Researcher: A tyrosine sits beside a histidine on one helix of our target, a probable Fe(2+)-trafficking protein from the Terrabacteria group.

The target sequence: MSRTVHCVKLGKDLPGLEEPPFPGALGERIYENVSAEAYELWKPHLTTIINHYGLNPADPETRRMLRQEMEAFFFGQENLEADNLSPDTVQQ

The starting nanobody: QVKLQESGGGLVQPGESLTLSCAVSVRDFMVGRLGWYRQAPGKQREMVASIIIGGNTKYLDSVKGRFTVSRDNTKNTVKLQMNSLKPEDTAIYYCNAELVRRGLFYQYWGQGTQVTVSS

The predicted pose of the binder on its target:
Amino acid sequence: MSRTVHCVKLGKDLPGLEEPPFPGALGERIYENVSAEAYELWKPHLTTIINHYGLNPADPETRRMLRQEMEAFFFGQENLEADNLSPDTVQQ
Amino acid sequence: QVKLQESGGGLVQPGESLTLSCAVSVRDFMVGRLGWYRQAPGKQREMVASIIIGGNTKYLDSVKGRFTVSRDNTKNTVKLQMNSLKPEDTAIYYCNAELVRRGLFYQYWGQGTQVTVSS
């Protein structure tokens, strides 16, 4: 039986990851709070960002910025102001 | 809230230099692309320079070699160094930010700053 976590992204108890996805505080936070299913939702978003900007994922600054986005993806739902913006909003 | 604050525009003579600066105030977004667009009276807005996370830049052909874009990811600022200014560079210059959150892309624009190059 796989371990179960209360997935903060999907809001219910689901099978968790078998190990942290990477070392460090964010990896441990994901391991404890994000289901395997929710982690799979991140992968298409990551691919979209990389392709949109033509990023090199091996670049350390790029990895840092993508990790920041990953954190917002899983844990940022508590910021309702940021989530209320429409896509393609233009400030004139 | 997302705010773009531009500075550095003004009136100069041909051959002189200006530095435009734009501070992007934002929380919970990745700042993916920062850039400068310009619009002269009666013309369409055109991209002048852009810079993405990772550092790659693009320039309008007519400003290559004269203009340099740079960004500071710690301060979320973008600057445009404009050297060897020509009357043709006269326009309103707009800061543009493309922000990313949860896999979606959001565009924000500054209010514009006037750059005038007169003989």

Where do they meet?

Modeller: The binder's three CDR loops gather around that pair, the target's Tyr53 and His52, and reach across a mostly helical surface to its Glu69 and Leu85. Numbering is sequential along each chain, with no antibody scheme. Every structure and every gain, loss or tie here is a computational estimate. Each mutant is compared with the reference, the best binder so far.

Researcher: What about lysine in place of Phe29 in CDR1, with arginine in place of Tyr108 in CDR3?

Modeller: The modelled interaction holds level. Both rings rest on the target's Leu85, and their charged replacements only graze the surface, so that packing seems dispensable.

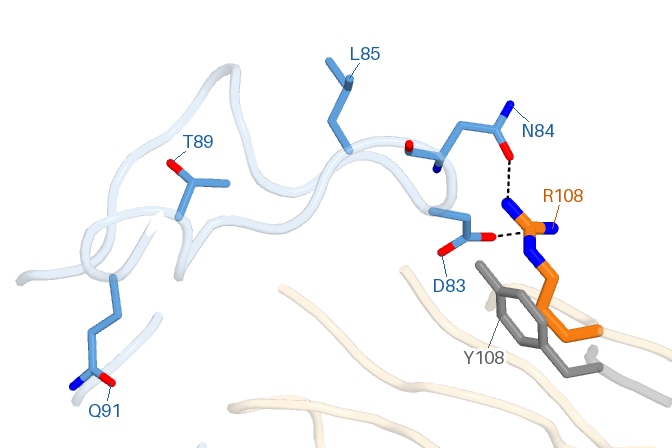
Arginine in place of Tyr108 near Asp83, Asn84 and Leu85, with the old side chain gray, the new orange and target residues blue. These views use one predicted model apiece and draw its polar contacts as dashes; the text goes by what most predictions agree on, which may be fewer bonds.

Researcher: Tyrosine in place of both Glu98 and Arg102, in CDR3?

Modeller: The modelled interaction gets weaker, and no reliable pose emerges. In the reference, Glu98 hydrogen-bonds to the target's His52 and Tyr53, while Arg102 lies against its Phe73. Either edit could be responsible.

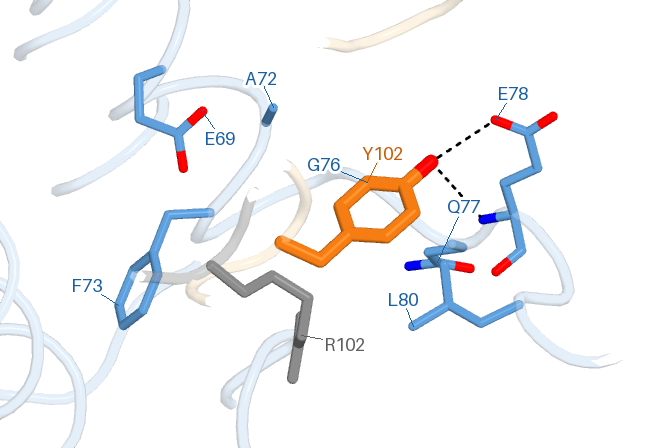
Tyrosine in place of Arg102, near the target's Glu69 and Phe73.

Researcher: Threonine in place of Leu104?

Modeller: The edit is computed to be neutral. This CDR3 leucine has no lasting contact to lose, and threonine merely brushes the target's His45.

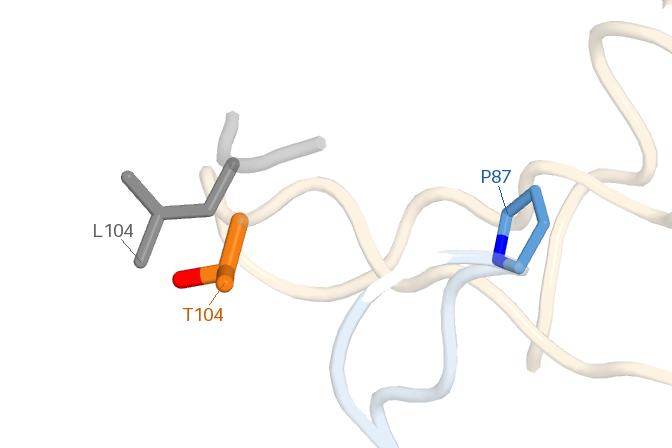
Threonine in place of Leu104, with the target's Pro87.

Researcher: Arginine in place of Phe29?

Modeller: Little changes in predicted strength. Packing on the target's Ala82 and Leu85 gives way to packing on Ala72 and a salt bridge with Glu78, apparently an even trade.

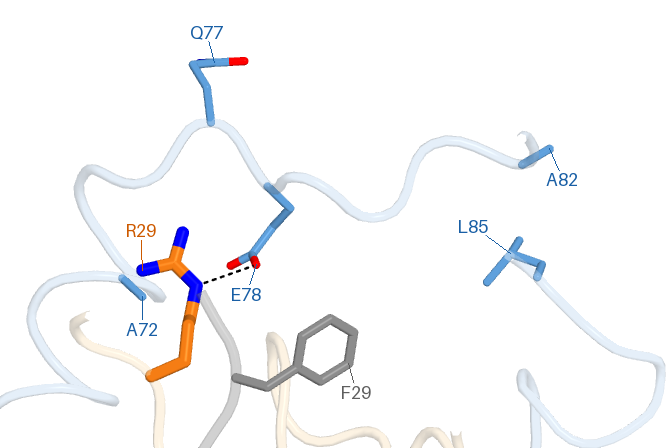
Arginine in place of Phe29, among the target's Ala72, Glu78 and Leu85.

Researcher: Glutamate in place of Asp28, with glycine in place of Arg101?

Modeller: The modelled interaction gets stronger, and this mutant becomes the reference. CDR1 loses a hydrogen bond to the target's Asn79, and CDR3 a salt bridge to its Asp83. But the pose shifts: binder Met30 reaches the target's Ile49, and binder Gly54 forms a backbone hydrogen bond with its Tyr53. The new fit may explain the gain, though neither edit can claim it alone.

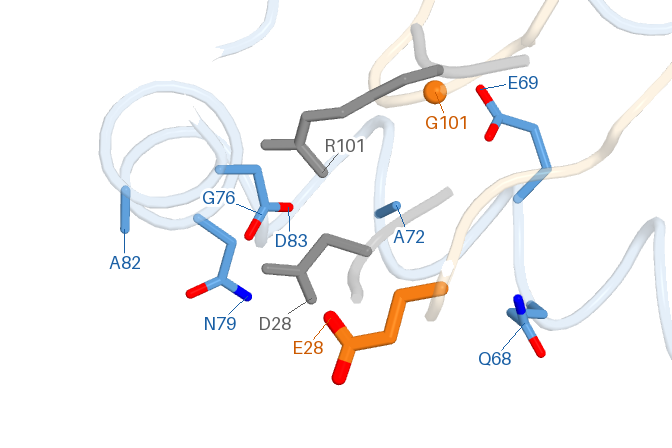
Glycine in place of Arg101 and glutamate in place of Asp28, near the target's Glu69, Asn79 and Asp83.

Researcher: Aspartate in place of Arg102?

Modeller: That is computed to be strongly unfavorable, with no dependable pose. Arginine lies along the target's Ala72, Gly76, Gln77 and Glu78, its backbone bonded to Glu69. Those glutamates probably repel an acid.

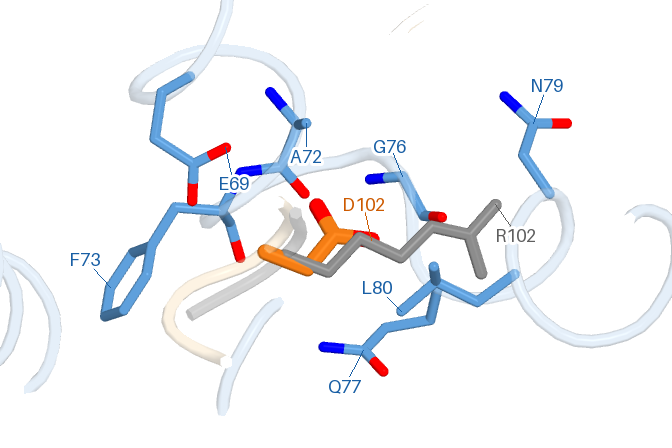
Aspartate in place of Arg102, laid onto the earlier pose near the target's Glu69, Ala72 and Gly76.

Researcher: Histidine in place of Arg33, in CDR1?

Modeller: The modelled interaction gets much weaker, and the placement becomes uncertain. Arginine only skims the target's His52 and Tyr53, so its contacts don't explain such a loss.

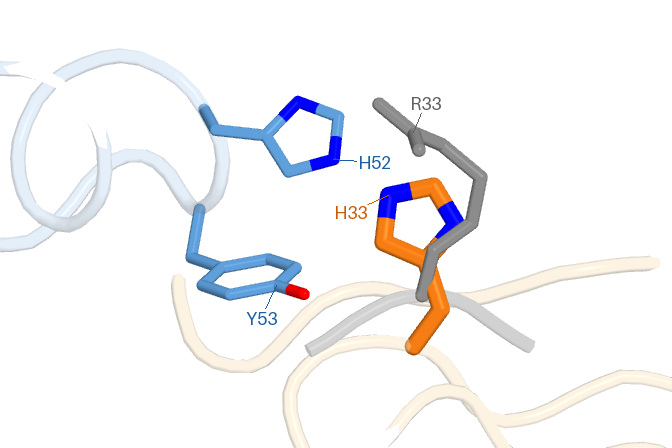
Histidine in place of Arg33, beside the target's His52 and Tyr53.

Researcher: Tyrosine in place of Gly101?

Modeller: This is computed to be favorable and becomes the reference. Glycine hardly meets the target, whereas tyrosine, in a shifted pose, covers its Ala72, Gly76 and Leu80 and hydrogen-bonds to the Gln77 backbone. Small residues beside a leucine plausibly make a good shelf for a ring.

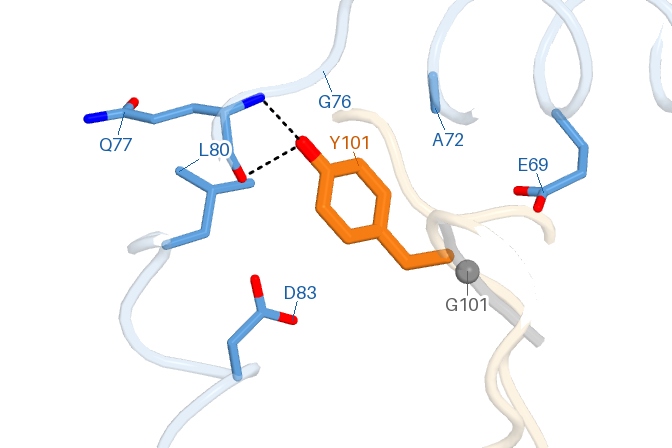
Tyrosine in place of Gly101, with the target's Ala72, Gly76, Gln77 and Leu80.

Researcher: Valine in place of Ile53, in CDR2?

Modeller: The modelled interaction stays much the same. Both branched, nonpolar side chains pack against the target's Leu55 and Met65, so the extra carbon seems unnecessary.

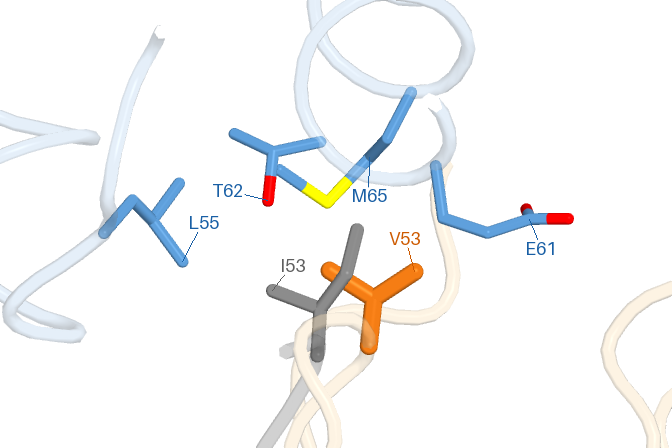
Valine in place of Ile53, near the target's Leu55 and Met65.

Researcher: Proline in place of Ile52?

Modeller: It computes as a tie. Proline largely loses isoleucine's hold on the target's Tyr53, but binder Ile53 picks up that ring, perhaps compensating.

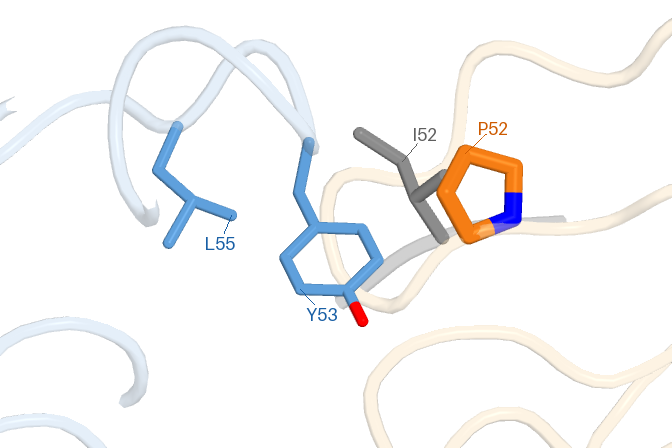
Proline in place of Ile52, beside the target's Tyr53 and Leu55.

Researcher: Serine in place of Arg102, with arginine in place of Tyr106?

Modeller: The pair is computed to be highly unfavorable. The pose moves, and serine keeps neither the backbone bond to the target's Glu69 nor arginine's salt bridge to its Glu78. Further along CDR3, Tyr106's light touch on the target's Leu85 disappears too, so the cause remains ambiguous.

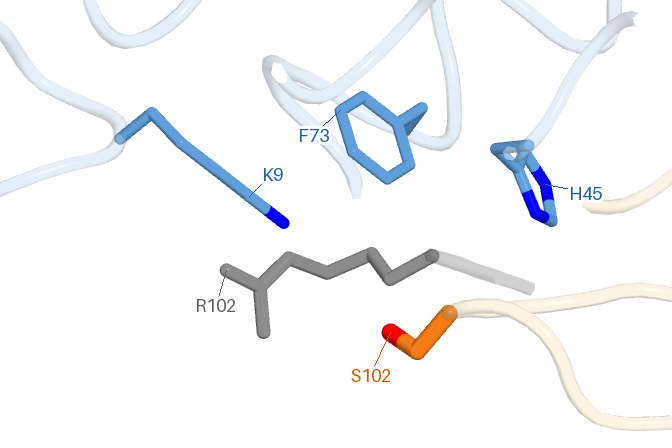
Serine in place of Arg102 near the target's Lys9, His45 and Phe73, with the old binder laid onto the new pose.

Researcher: Serine in place of Gln107?

Modeller: Predicted strength barely moves. This CDR3 glutamine grazes the target's Thr89 and Val90, and serine settles against Thr89, a contact that apparently adds little.

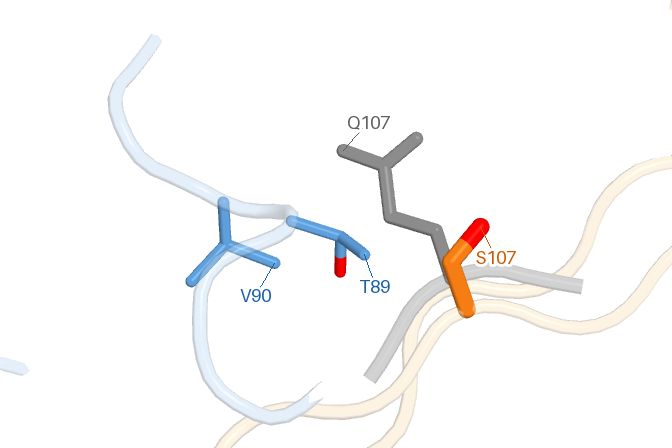
Serine in place of Gln107, by the target's Thr89 and Val90.

Researcher: Methionine in place of Glu98, with threonine in place of Tyr108?

Modeller: The modelled interaction gets far weaker, leaving no trustworthy pose. Methionine cannot match glutamate's hydrogen bonds to the target's His52 and Tyr53. Since an earlier mutant tolerates losing the Tyr108 ring, I suspect the edit at 98, though it never appears alone.

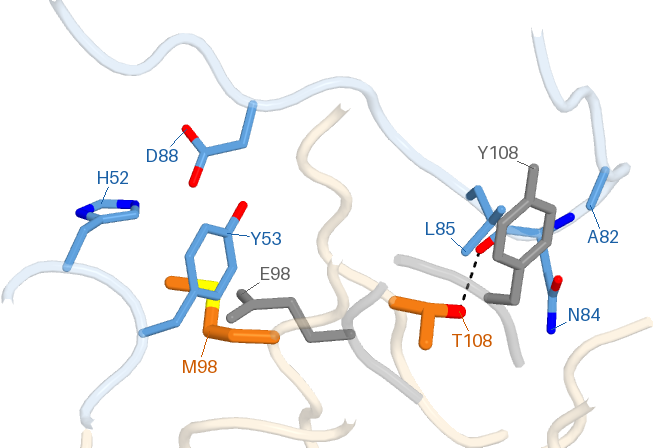
Methionine in place of Glu98 and threonine in place of Tyr108, with the target's His52, Tyr53 and Leu85.

Researcher: Alanine in place of Arg102, with valine in place of Tyr108?

Modeller: Together they make the modelled interaction stronger, giving a new reference. Alanine gives up the salt bridge but keeps the backbone bond to the target's Glu69 and packing on Ala72, and no longer puts a positive charge near its Lys9. Valine scarcely reaches the target's Leu85. As the pose shifts, binder Met30 gains the target's Ile49 and Leu55, and binder Ile53 its Tyr53. Better nonpolar packing may be the reason, but the edits can't be separated.

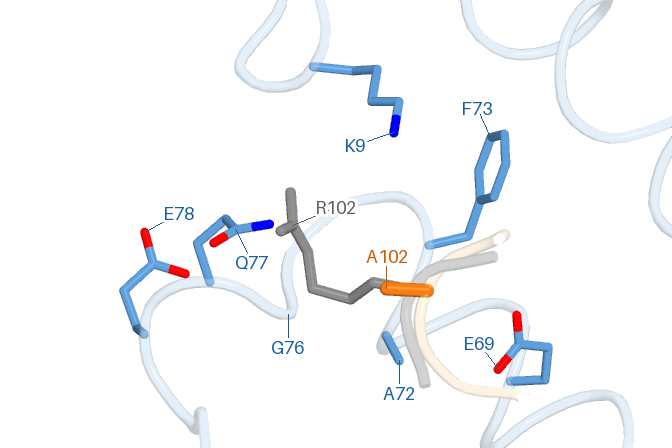
Alanine in place of Arg102, near the target's Lys9, Glu69 and Ala72.

Researcher: Phenylalanine in place of Leu104?

Modeller: Its computed effect is negligible. Neither side chain makes steady contact with the target.

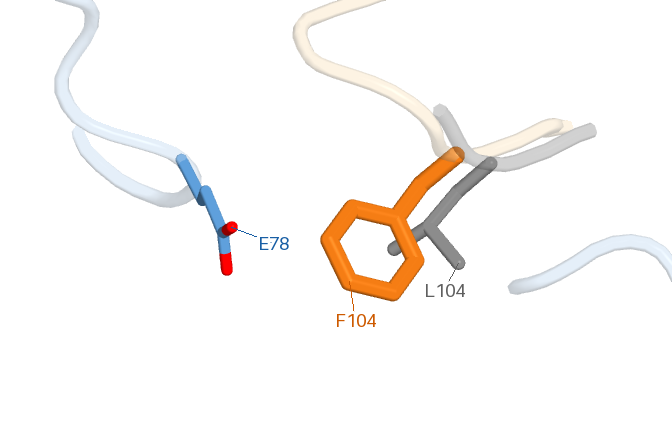
Phenylalanine in place of Leu104, with the target's Glu78.

Researcher: Glutamate in place of Tyr101?

Modeller: The modelled interaction gets much weaker. Packing on the target's Ala72 and Leu80 is lost, and an acid arrives near its Glu69, where repulsion probably adds to the cost.

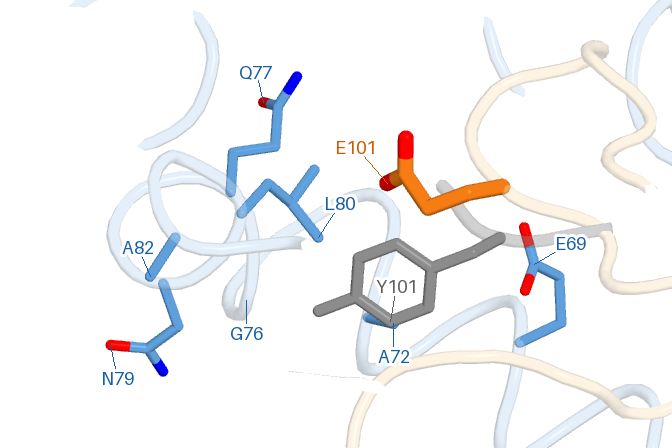
Glutamate in place of Tyr101, near the target's Glu69, Ala72 and Leu80.

Researcher: Histidine in place of Arg27, with glutamate in place of Phe105?

Modeller: The combination is computed to be very unfavorable, with no convincing pose. Arg27 in CDR1 has no stable contact, but Phe105 in CDR3 nestles among the target's His45, Ile49, Tyr53 and Val90, a largely nonpolar spot likely to reject a charge.

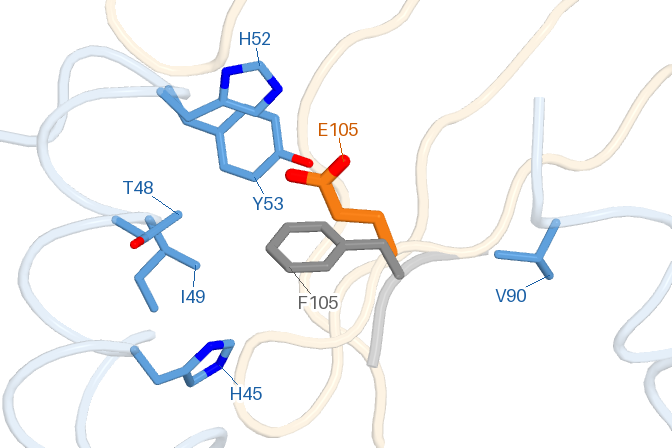
Glutamate in place of Phe105, laid onto the earlier pose among the target's His45, Ile49, Tyr53 and Val90.

Researcher: Histidine in place of Arg27 again, with phenylalanine in place of Tyr106?

Modeller: These leave the modelled interaction essentially unchanged. Phenylalanine keeps the target's Leu85 and adds Leu80, while histidine makes no lasting contact. That points to the edit at 105 as the previous mutant's problem.

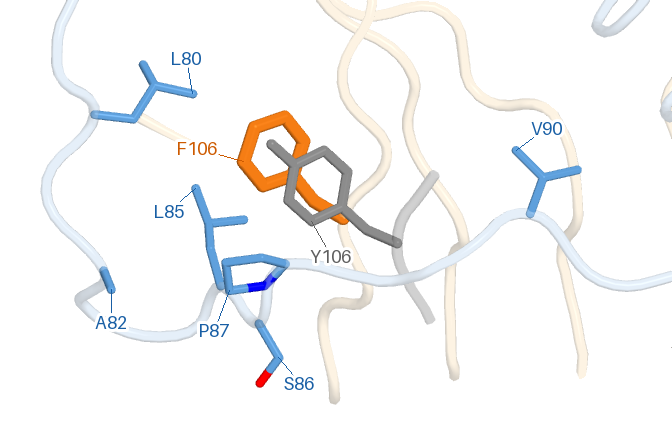
Phenylalanine in place of Tyr106, beside the target's Leu80 and Leu85.

Researcher: Tyrosine in place of Gly103?

Modeller: The modelled interaction gets far weaker. This CDR3 position keeps its backbone bond to the target's Glu69 and adds packing on His45 and Phe73, but binder Val100 loses the target's Ile49 and Glu69. The bulk may push the loop out of position.

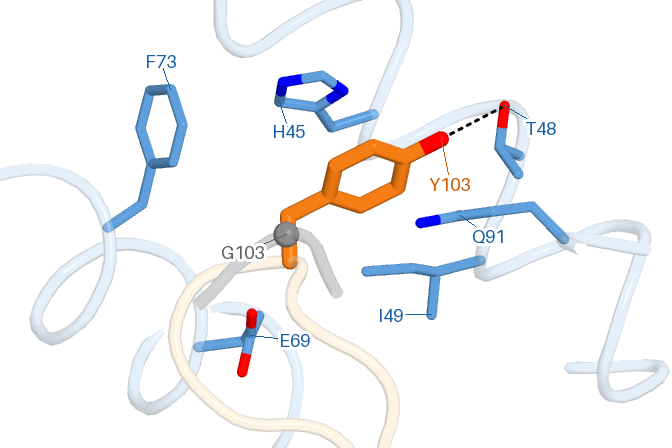
Tyrosine in place of Gly103, among the target's His45, Glu69 and Phe73.

Researcher: Which design comes out best?

Modeller: The one carrying Glu28, Tyr101, Ala102 and Val108. Its modelled interaction is far stronger than the starting design's, and its interface is confidently predicted.

Its sequence: QVKLQESGGGLVQPGESLTLSCAVSVREFMVGRLGWYRQAPGKQREMVASIIIGGNTKYLDSVKGRFTVSRDNTKNTVKLQMNSLKPEDTAIYYCNAELVYAGLFYQVWGQGTQVTVSS

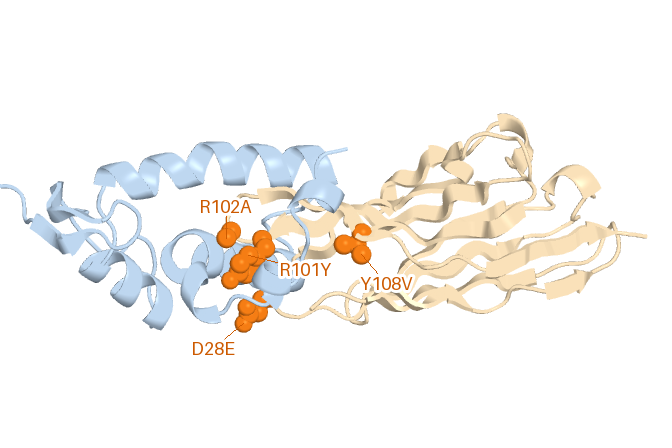
The final complex, target pale blue and binder pale orange, with side chains that differ from the start as orange spheres.

Researcher: So what does this target want from a binder?

Modeller: The predictions favor surrounding the target's Tyr53. Binder Glu98 supplies hydrogen bonds to it and His52, with Arg33 alongside. Nonpolar side chains at binder positions 30, 53, 100 and 105 cover the patch formed by the target's Ile49, Tyr53, Leu55 and Met65.

They also favor tyrosine at binder position 101, over the target's Ala72 and Leu80, followed by alanine and glycine, whose backbones bond to its Glu69. Binder positions 27, 29, 104 and 107 appear tolerant, and the salt bridges from 101 and 102 seem expendable. The predictions argue against acids at 101, 102 or 105, a bulky ring at 103, histidine at 33 and, less certainly, giving up Glu98.